Scientist: A histidine in one of the target's loops meets the binder backbone to backbone. The target is an MPN domain-containing protein from Verrucomicrobiota, and the binder is a 69-residue miniprotein.

Target sequence: MSTGSGRPHGLRDLPLEERPQERLERHGPTPLSDKELLAMLIRSGTAGRDVLALAEDLIREAGSLAGLLRWDVTDFQRIKGIGKIKALQLSTHVEIAKRMMGSERIRNAPLHDSRSVWEFLYPEVRSDSVERVWVLCLDRKNKLLRAEAVTSGTASGSLVHAREVFRPAIRHGASAVIIAHNHPSGDPSPSAADVRVTQKLQRAAEHLDIEFHDHVIIGEPESDPTGLGYYSFLENGMP

Starting binder: MEPYSPYAIVRQMRRAVRRYGRDNRRRIRAEFRRIFRRYGLSRAERVRMLRMLASLLGGDFNPDFYLDL

Predicted structure:
């Protein structure tokens, strides 16, 4: 049926040596293309669509394989041929990948000073268009136990609630915290609200017997008048 | 010698102040001296750590008592 249908129609229409599963079994995962790897996760196509075509659409719409890290379930469902079940499965795979990446970063995080805090978080926030507050939970030896975003898109009223900031620290038995947040403008200069929140959190930490190490505002060197790309309350004194 | 780590150094200094109380300057000086030696701090680094500690501890802590260490 080659004339009425394009080739390949699905994985079974490919020569045995070209099928992603066969290539995976013979050569391992390394020589497989991005679309072949995604195809193995999707497993099957839908009516009228083969799985390699679906994988190619995903990569094209995301701009790259890495672009899928920003997608949620609804983004996956916009792709023709991906229903709710496949979208949930793909979202789960993305979350697993994020946790694998995050676990290695936490294990290896050298949070010795405010610059290293910026280096750790900048990749996480550089593309964010909203302010996001992060709590870095530390043990007694300043080893990172957990890095957790505690607010997202909250711009009004109360920037940060002490309850929300210290919940992960208490849950994970942290003896110290570093607070950080980004300014989407890239200018890390503290606002008056940032100063007030920092003082509030420092007092709350004292009552909880959790050491407050620093509050680091994450920006970009090009947008920072000082050229550093971050502002550390510890290094500049609490206003 | 331990690698340079401002967060670790300031944390140890803060714990020493909490352990002995701000008024026990003799014991605090001894502990700060041990910490500075452990990390091999230059004079400029010692001053910087003391200023950072003062920022964390607030009004009743006077770093000037320790600048000669």
């Amino acid at each position: 049926m080659s004339t009425g249908s394009g080739r390949p129609h699905g994985l079974r229409d490919l020569p045995l040596e070209e099928r992603p599963q066969e290539r995976l079994e013979r050569h391992g995962p390394t020589p497989l293309s991005d679309k072949e790897l995604l195809a193995m996760l999707i497993r099957s196509g839908t009516a009228g669509r083969d799985v390699l075509a679906l994988a190619e659409d995903l990569i094209r719409e995301a701009g790259s394989l890495a672009g899928l890290l920003r997608w949620d379930v609804t983004d996956f469902q916009r792709i023709k041929g991906i229903g709710k079940i496949k979208a949930l499965q793909l979202s789960t795979h993305v979350e697993i990948a994020k946790r694998m990446m995050g676990s290695e970063r936490i294990r290896n995080a050298p949070l010795h000073d405010s610059r290293s805090v910026w280096e750790f978080l900048y990749p996480e926030v550089r593309s964010d268009s909203v302010e996001r507050v992060w709590v870095l939970c530390l043990d007694r030896k300043n080893k990172l136990l957990r890095a957790e975003a505690v607010t997202s898109g909250t711009a009004s009223g109360s920037l940060v609630h002490a309850r929300e900031v210290f919940r992960p620290a208490i849950r994970h038995g942290a003896s110290a915290v570093i607070i950080a947040h980004n300014h989407p403008s890239g200018d890390p200069s503290p606002s008056a609200a940032d100063v007030r929140v920092t003082q509030k959190l420092q007092r709350a930490a004292e009552h909880l017997d959790i050491e407050f190490h620093d509050h680091v505002i994450i920006g970009e060197p090009e947008s920072d008048p000082t050229g550093l790309g971050y502002y550390s309350f510890l290094e500049n004194g609490m206003p | 010698m331990e690698p340079y780590s401002p967060y670790a150094i300031v944390r140890q200094m803060r714990r020493a102040v909490r352990r002995y109380g701000r008024d026990n300057r003799r014991r605090i000086r001894a502990e700060f001296r041990r910490i500075f030696r452990r990390y091999g701090l230059s004079r400029a680094e010692r001053v910087r750590m003391l200023r950072m500690l003062a920022s964390l501890l607030g009004g009743d802590f006077n770093p000037d008592f320790y600048l000669d260490l």

What surrounds that histidine, His112?

Colleague: The binder's first helix lies across the target's His112, Asp214 and Glu211, while its third helix meets the stretch from Leu234 to Met238. All the structures and binding effects here come from calculation, with no measurement behind them. Each round compares a replacement with the baseline, the best design so far.

Scientist: The opening round is Tyr7Trp, in the binder's first helix. Tyr7 makes that backbone pairing and hydrogen-bonds to the target's Asp214 and Ser114 backbone. It also rests against His112, Asp113, Val117, Ile178 and Leu234. Does tryptophan improve binding?

Colleague: No, predicted binding is far worse, and no reliable bound arrangement emerges. The larger double ring probably fits this enclosed spot poorly, and it lacks tyrosine's hydroxyl.

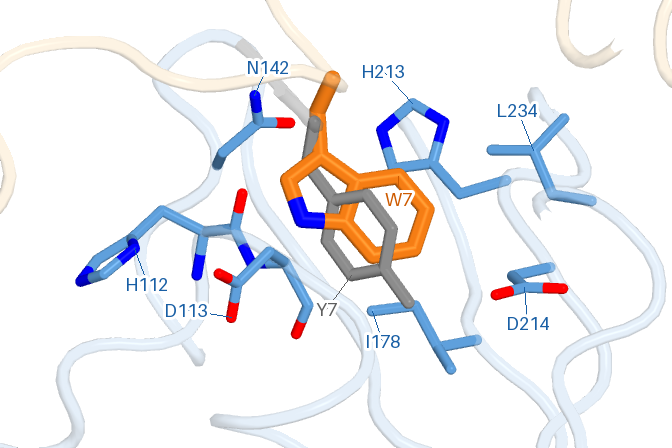
Tyr7Trp near the target's His112, Asp214 and Leu234, with the old side chain gray, the new one orange and target residues blue. Here and below, any dashes link polar atoms that lie close in one sampled model; only those that persist from model to model count as bonds in the text.

Scientist: The binder's Met52, in the third helix, lies against the target's Leu234 and Glu235. Verdict on Met52Leu?

Colleague: Strongly detrimental in the prediction, with the binder's placement left uncertain. Both residues are hydrophobic, so shape may be the issue: methionine is slender and flexible, while leucine is branched and reaches less far.

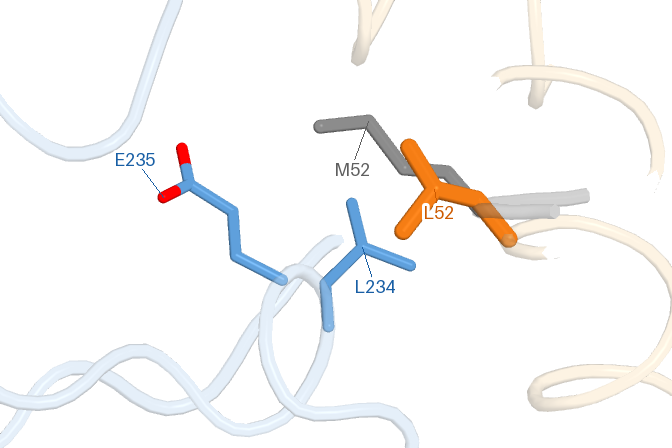
Met52Leu beside the target's Leu234 and Glu235.

Scientist: Tyr7Asn puts a small amide in place of the binder's ring between the target's His112 and Asp214. Is it true that this variant binds more poorly than the baseline?

Colleague: Yes, it is expected to bind much more poorly, and it has no dependable docking position. Asparagine can form hydrogen bonds, but is probably too short and polar to fill the space by Val117 and Ile178.

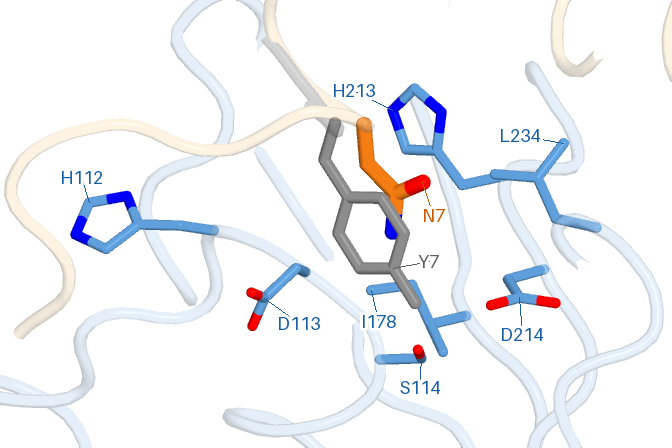
Tyr7Asn laid onto the earlier design's pose, near the target's His112, Ile178 and Asp214.

Scientist: Ser5, in the loop before the binder's first helix, touches the target's His112. Does Ser5Asn help?

Colleague: Yes, predicted binding rises greatly, and this becomes the baseline. Asn5 still leans on His112. Elsewhere, the binder's Leu56 gains contact with the target's Met238, while its Arg15 stops packing against Glu211. These shifts don't explain so large a gain. Asparagine often stabilizes the start of a helix, but serine does too.

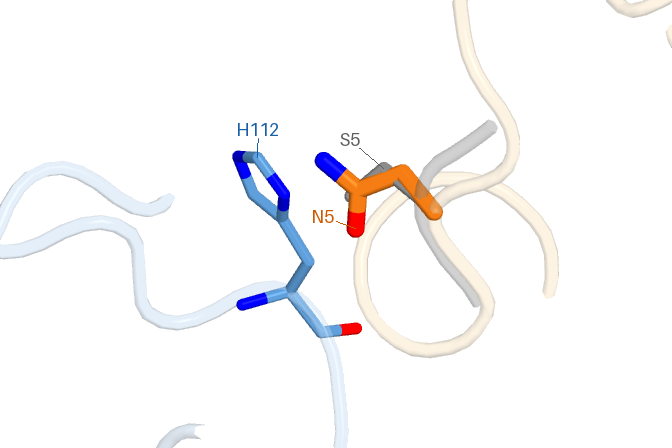
Ser5Asn next to the target's His112.

Scientist: With Asn5 in place, the binder's Tyr7 keeps its partners, including the target's Asp214, and adds a backbone hydrogen bond with Asn142. Your verdict on Tyr7Arg?

Colleague: Heavily detrimental, as modelled, and no trustworthy complex forms. Arginine could in principle pair with an aspartate, but its charged tip is presumably ill suited to the hydrophobic neighbours of the ring.

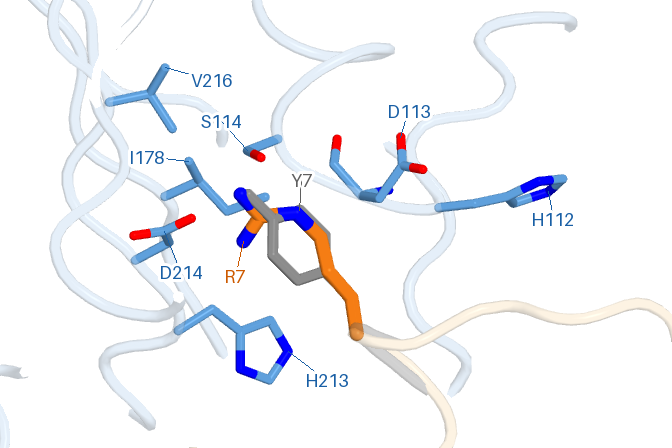
Tyr7Arg laid onto the earlier design's pose, near the target's Asp113, Asp214 and Val216.

Scientist: Next door in the binder's first helix, Ala8 only grazes the target's Asn142. Would I be right that Ala8His binds worse?

Colleague: You would: computed binding falls sharply, and the binder has no clear placement. A rigid, polar ring may be awkward here, and histidine favors a helix less than alanine does. The old contact is too slight to settle the cause.

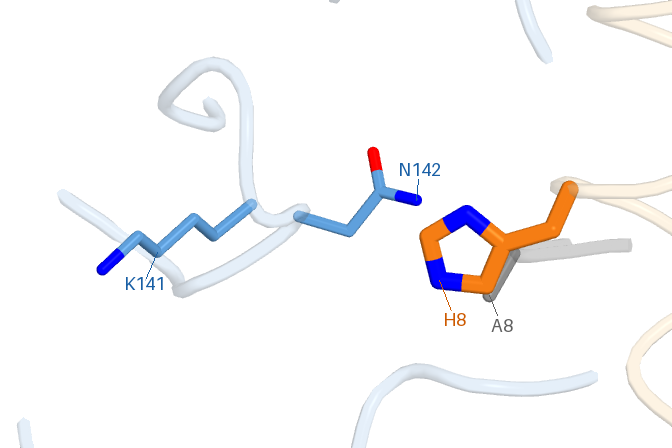
Ala8His near the target's Lys141 and Asn142.

Scientist: The binder's Arg11, also in the first helix, forms a salt bridge with the target's Glu211. It hydrogen-bonds to Asn142, Ser175 and the backbones of Asp139 and Arg140, and lies against His213. Does Arg11Met strengthen binding?

Colleague: No, predicted binding stays about the same, so the baseline stands. Met11 rests on Glu211 and His213 without the polar network. The binder's Arg14 loses its hydrogen bond to the target's Phe212 backbone, but it and Arg18 gain salt bridges to Glu206. The binder's Arg15 also no longer sits close to the target's like-charged Arg140. These changes may offset the losses.

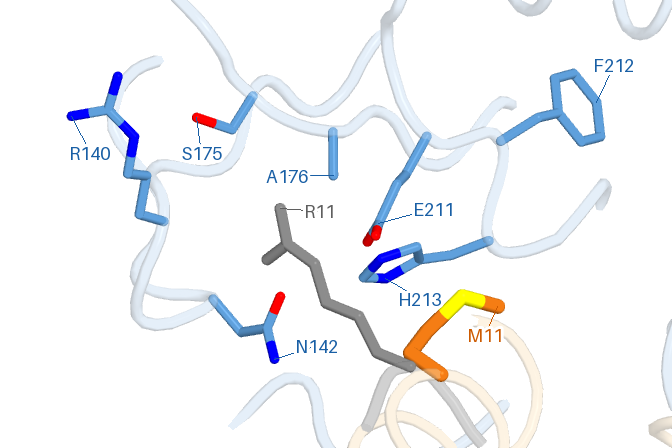
Arg11Met among the target's Arg140, Asn142, Glu211 and His213.

Scientist: In the baseline, Arg14 on that same helix still bonds to the target's Phe212 backbone. What is the verdict on Arg14Lys?

Colleague: Detrimental, by a wide predicted margin. Lys14 finds no lasting partner on the target, although the binder's Asn5 gains a hydrogen bond to His112. Arginine's reach and broad tip may matter beyond its charge. The lost bond is not a full explanation, since Arg11Met loses it too.

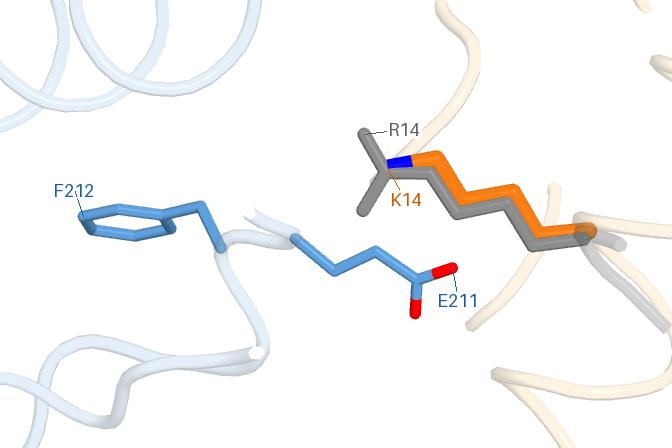
Arg14Lys near the target's Glu211 and Phe212.

Scientist: Arg11Lys keeps a positive charge where the binder's arginine engages the target's Glu211, Asn142 and Ser175. Is it true that binding suffers?

Colleague: Yes, it is predicted to suffer badly. Lys11 bonds to the Arg140 backbone and touches Glu211, but the salt bridge is gone, as is the link from the binder's Arg14 to Phe212. Perhaps a positive charge near the target's Arg140 carries a cost that arginine repays with hydrogen bonds and uncharged methionine avoids.

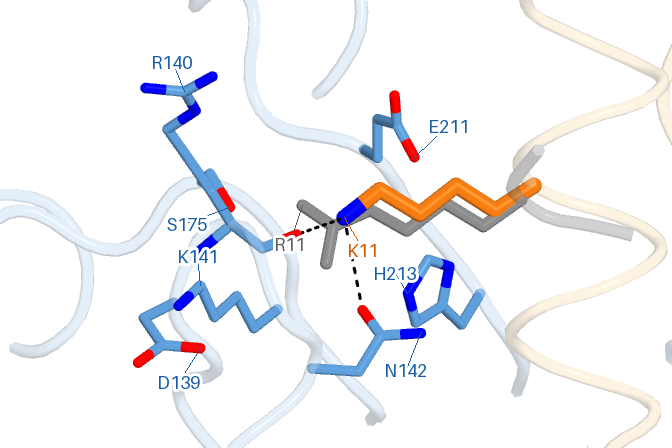
Arg11Lys near the target's Arg140, Asn142 and Glu211.

Scientist: Tyr7Met offers a flexible hydrophobic chain where the binder's ring meets the target's Val117, Ile178 and Leu234. Does binding go up?

Colleague: No, the computed binding is much weaker, with no convincing way to dock. Hydrophobicity alone seems insufficient, as methionine has neither the flat ring nor a hydroxyl for Asp214.

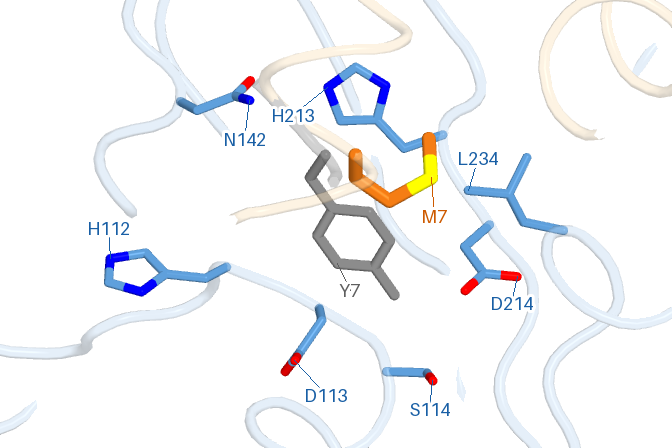
Tyr7Met laid onto the earlier design's pose, near the target's His112, Asp214 and Leu234.

Scientist: Ser55, in the binder's third helix, nestles against the target's Gly237 and Met238 and hydrogen-bonds to the Met238 backbone. Verdict on Ser55Val?

Colleague: Severely detrimental, by prediction. Val55 merely brushes Gln202, Phe233, Leu234 and Gly237, and the binder's Leu56 loses contact with Met238. Valine cannot make serine's side-chain hydrogen bond, and its branching may hold the helix away from this loop.

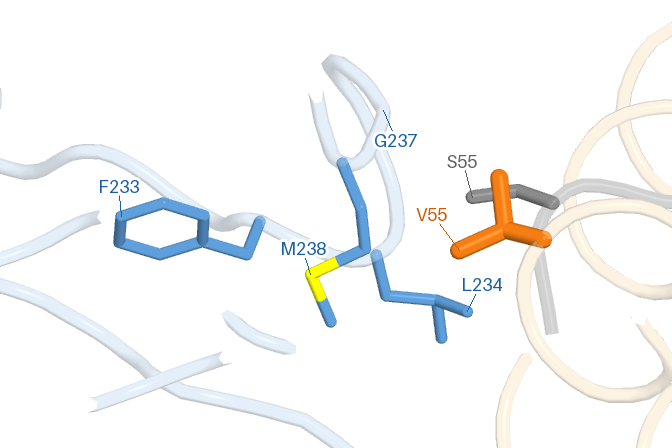
Ser55Val near the target's Phe233, Leu234, Gly237 and Met238.

Scientist: Arg11Ser puts a short side chain in place of the binder's arginine, which spans the target's Asp139, Asn142, Ser175 and Glu211. Is it fair to expect poorer binding?

Colleague: No, it is predicted to bind more strongly, and it becomes the baseline, with Asn5 retained. Ser11 hydrogen-bonds to Glu211, and the binder's Tyr7 gains contact with His213. Serine may let the helix settle closer, keeping a polar link without putting a charge near Arg140. A long list of contacts need not make a residue the best choice.

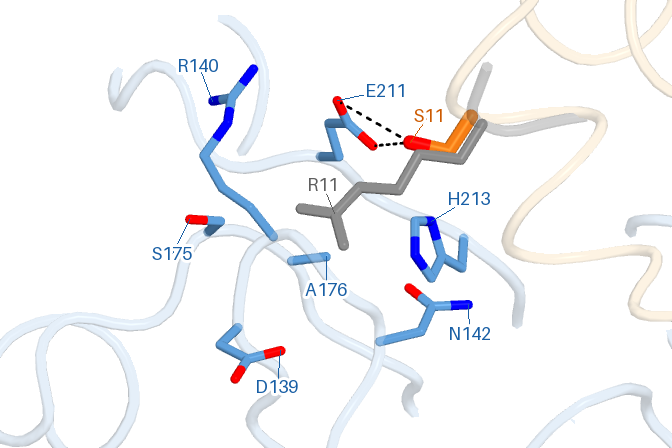
Arg11Ser near the target's Arg140, Glu211 and His213.

Scientist: In this baseline, the binder's Ala8 still hardly reaches the target's Asn142. Does Ala8Leu improve binding?

Colleague: No, modelled binding is about unchanged, and alanine stays. Leu8 settles against Lys141 and Asn142, and the binder's Pro6 picks up His112, but extra contact with this polar surface seems to earn little. Bulk alone may not explain the histidine result, though that variant still has Arg11.

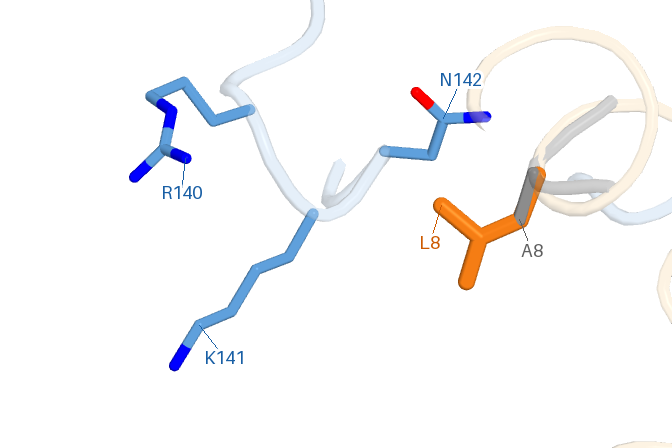
Ala8Leu beside the target's Arg140, Lys141 and Asn142.

Scientist: Tyr7Phe removes only the hydroxyl from the binder's tyrosine, which bonds to the target's Asp214 and Ser114 backbone. Your verdict?

Colleague: Detrimental, though the predicted drop is smaller than for the earlier replacements here. Phe7 keeps the packing and the His112 backbone pairing, and also touches Leu111, but the bonds to Ser114 and Asp214 vanish. This suggests that the ring seats the binder and the hydroxyl adds to its hold.

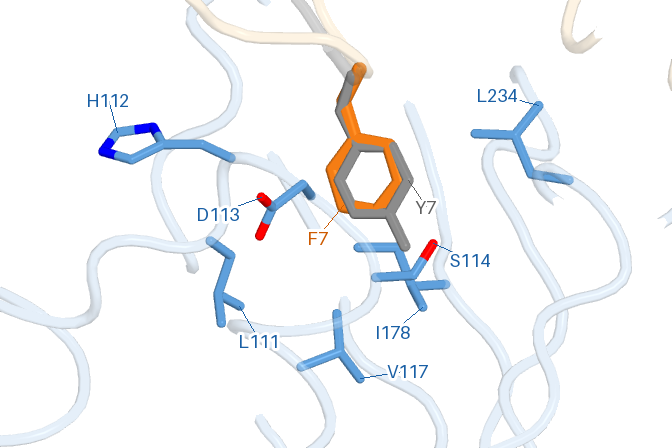
Tyr7Phe among the target's Leu111, His112, Ser114, Val117 and Ile178.

Scientist: Tyr7Ser keeps a hydroxyl but drops the binder's ring, which lies against the target's Val117, Ile178 and His213. Is it true that this binds less well than the baseline?

Colleague: Yes, far less well in the prediction, and where it would sit is unclear. So close to the backbone, the hydroxyl probably cannot reach tyrosine's partners, and the ring's space goes unfilled.

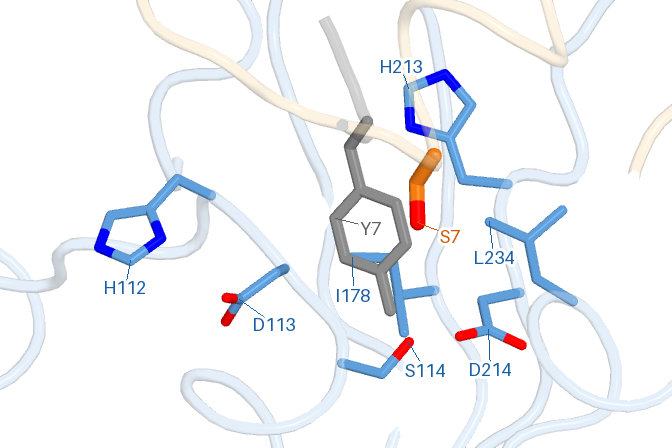
Tyr7Ser laid onto the earlier design's pose, near the target's Ser114, Ile178 and Asp214.

Scientist: Arg48, in the binder's third helix, forms a salt bridge with the target's Glu235. Does Arg48Lys make it bind better?

Colleague: No, expected binding is much the same, so arginine is kept. Lys48 only skims Glu235, which suggests that this particular salt bridge contributes little.

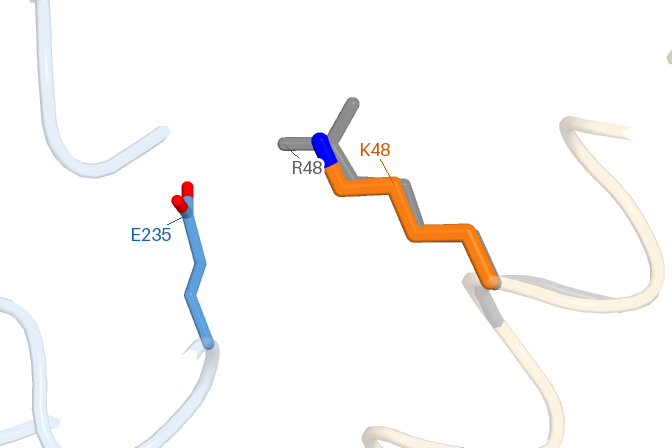
Arg48Lys near the target's Glu235.

Scientist: Which design comes out best overall?

Colleague: The one carrying Ser5Asn and Arg11Ser. It has a confidently modelled interface and is predicted to bind far better than the start.

Final binder: MEPYNPYAIVSQMRRAVRRYGRDNRRRIRAEFRRIFRRYGLSRAERVRMLRMLASLLGGDFNPDFYLDL

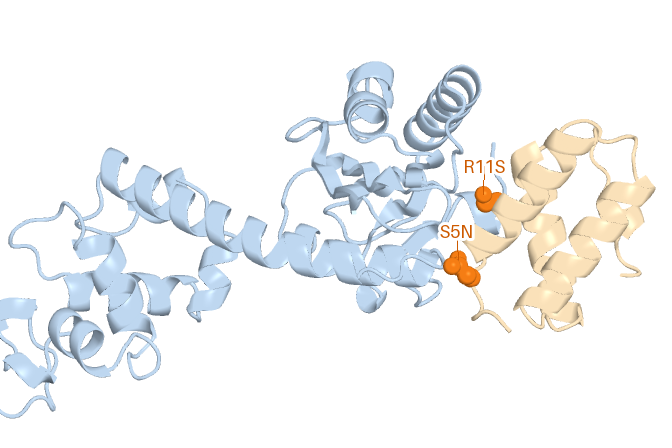
The whole final complex, with the target pale blue, the binder pale orange and side chains that differ from the start as orange spheres.

Scientist: So what does this target want from a binder?

Colleague: The predictions favor tyrosine at binder position 7, with its ring against the target's Val117, Ile178 and Leu234 and its hydroxyl available to Ser114 and Asp214. They favor asparagine at 5 beside His112, and a small, uncharged hydrogen-bonding residue, serine, at 11 facing Glu211. On the third helix, they favor flexible methionine at 52 against Leu234 and serine at 55 for the Met238 backbone. Arginine is preferred to lysine at 14, although it shows no steady target contact in the final model.

Position 8 accepts alanine or leucine, and 48 accepts arginine or lysine. The replacements to avoid, as modelled, are all those tried at 7, histidine at 8, lysine at 11 or 14, and branched leucine at 52 or valine at 55.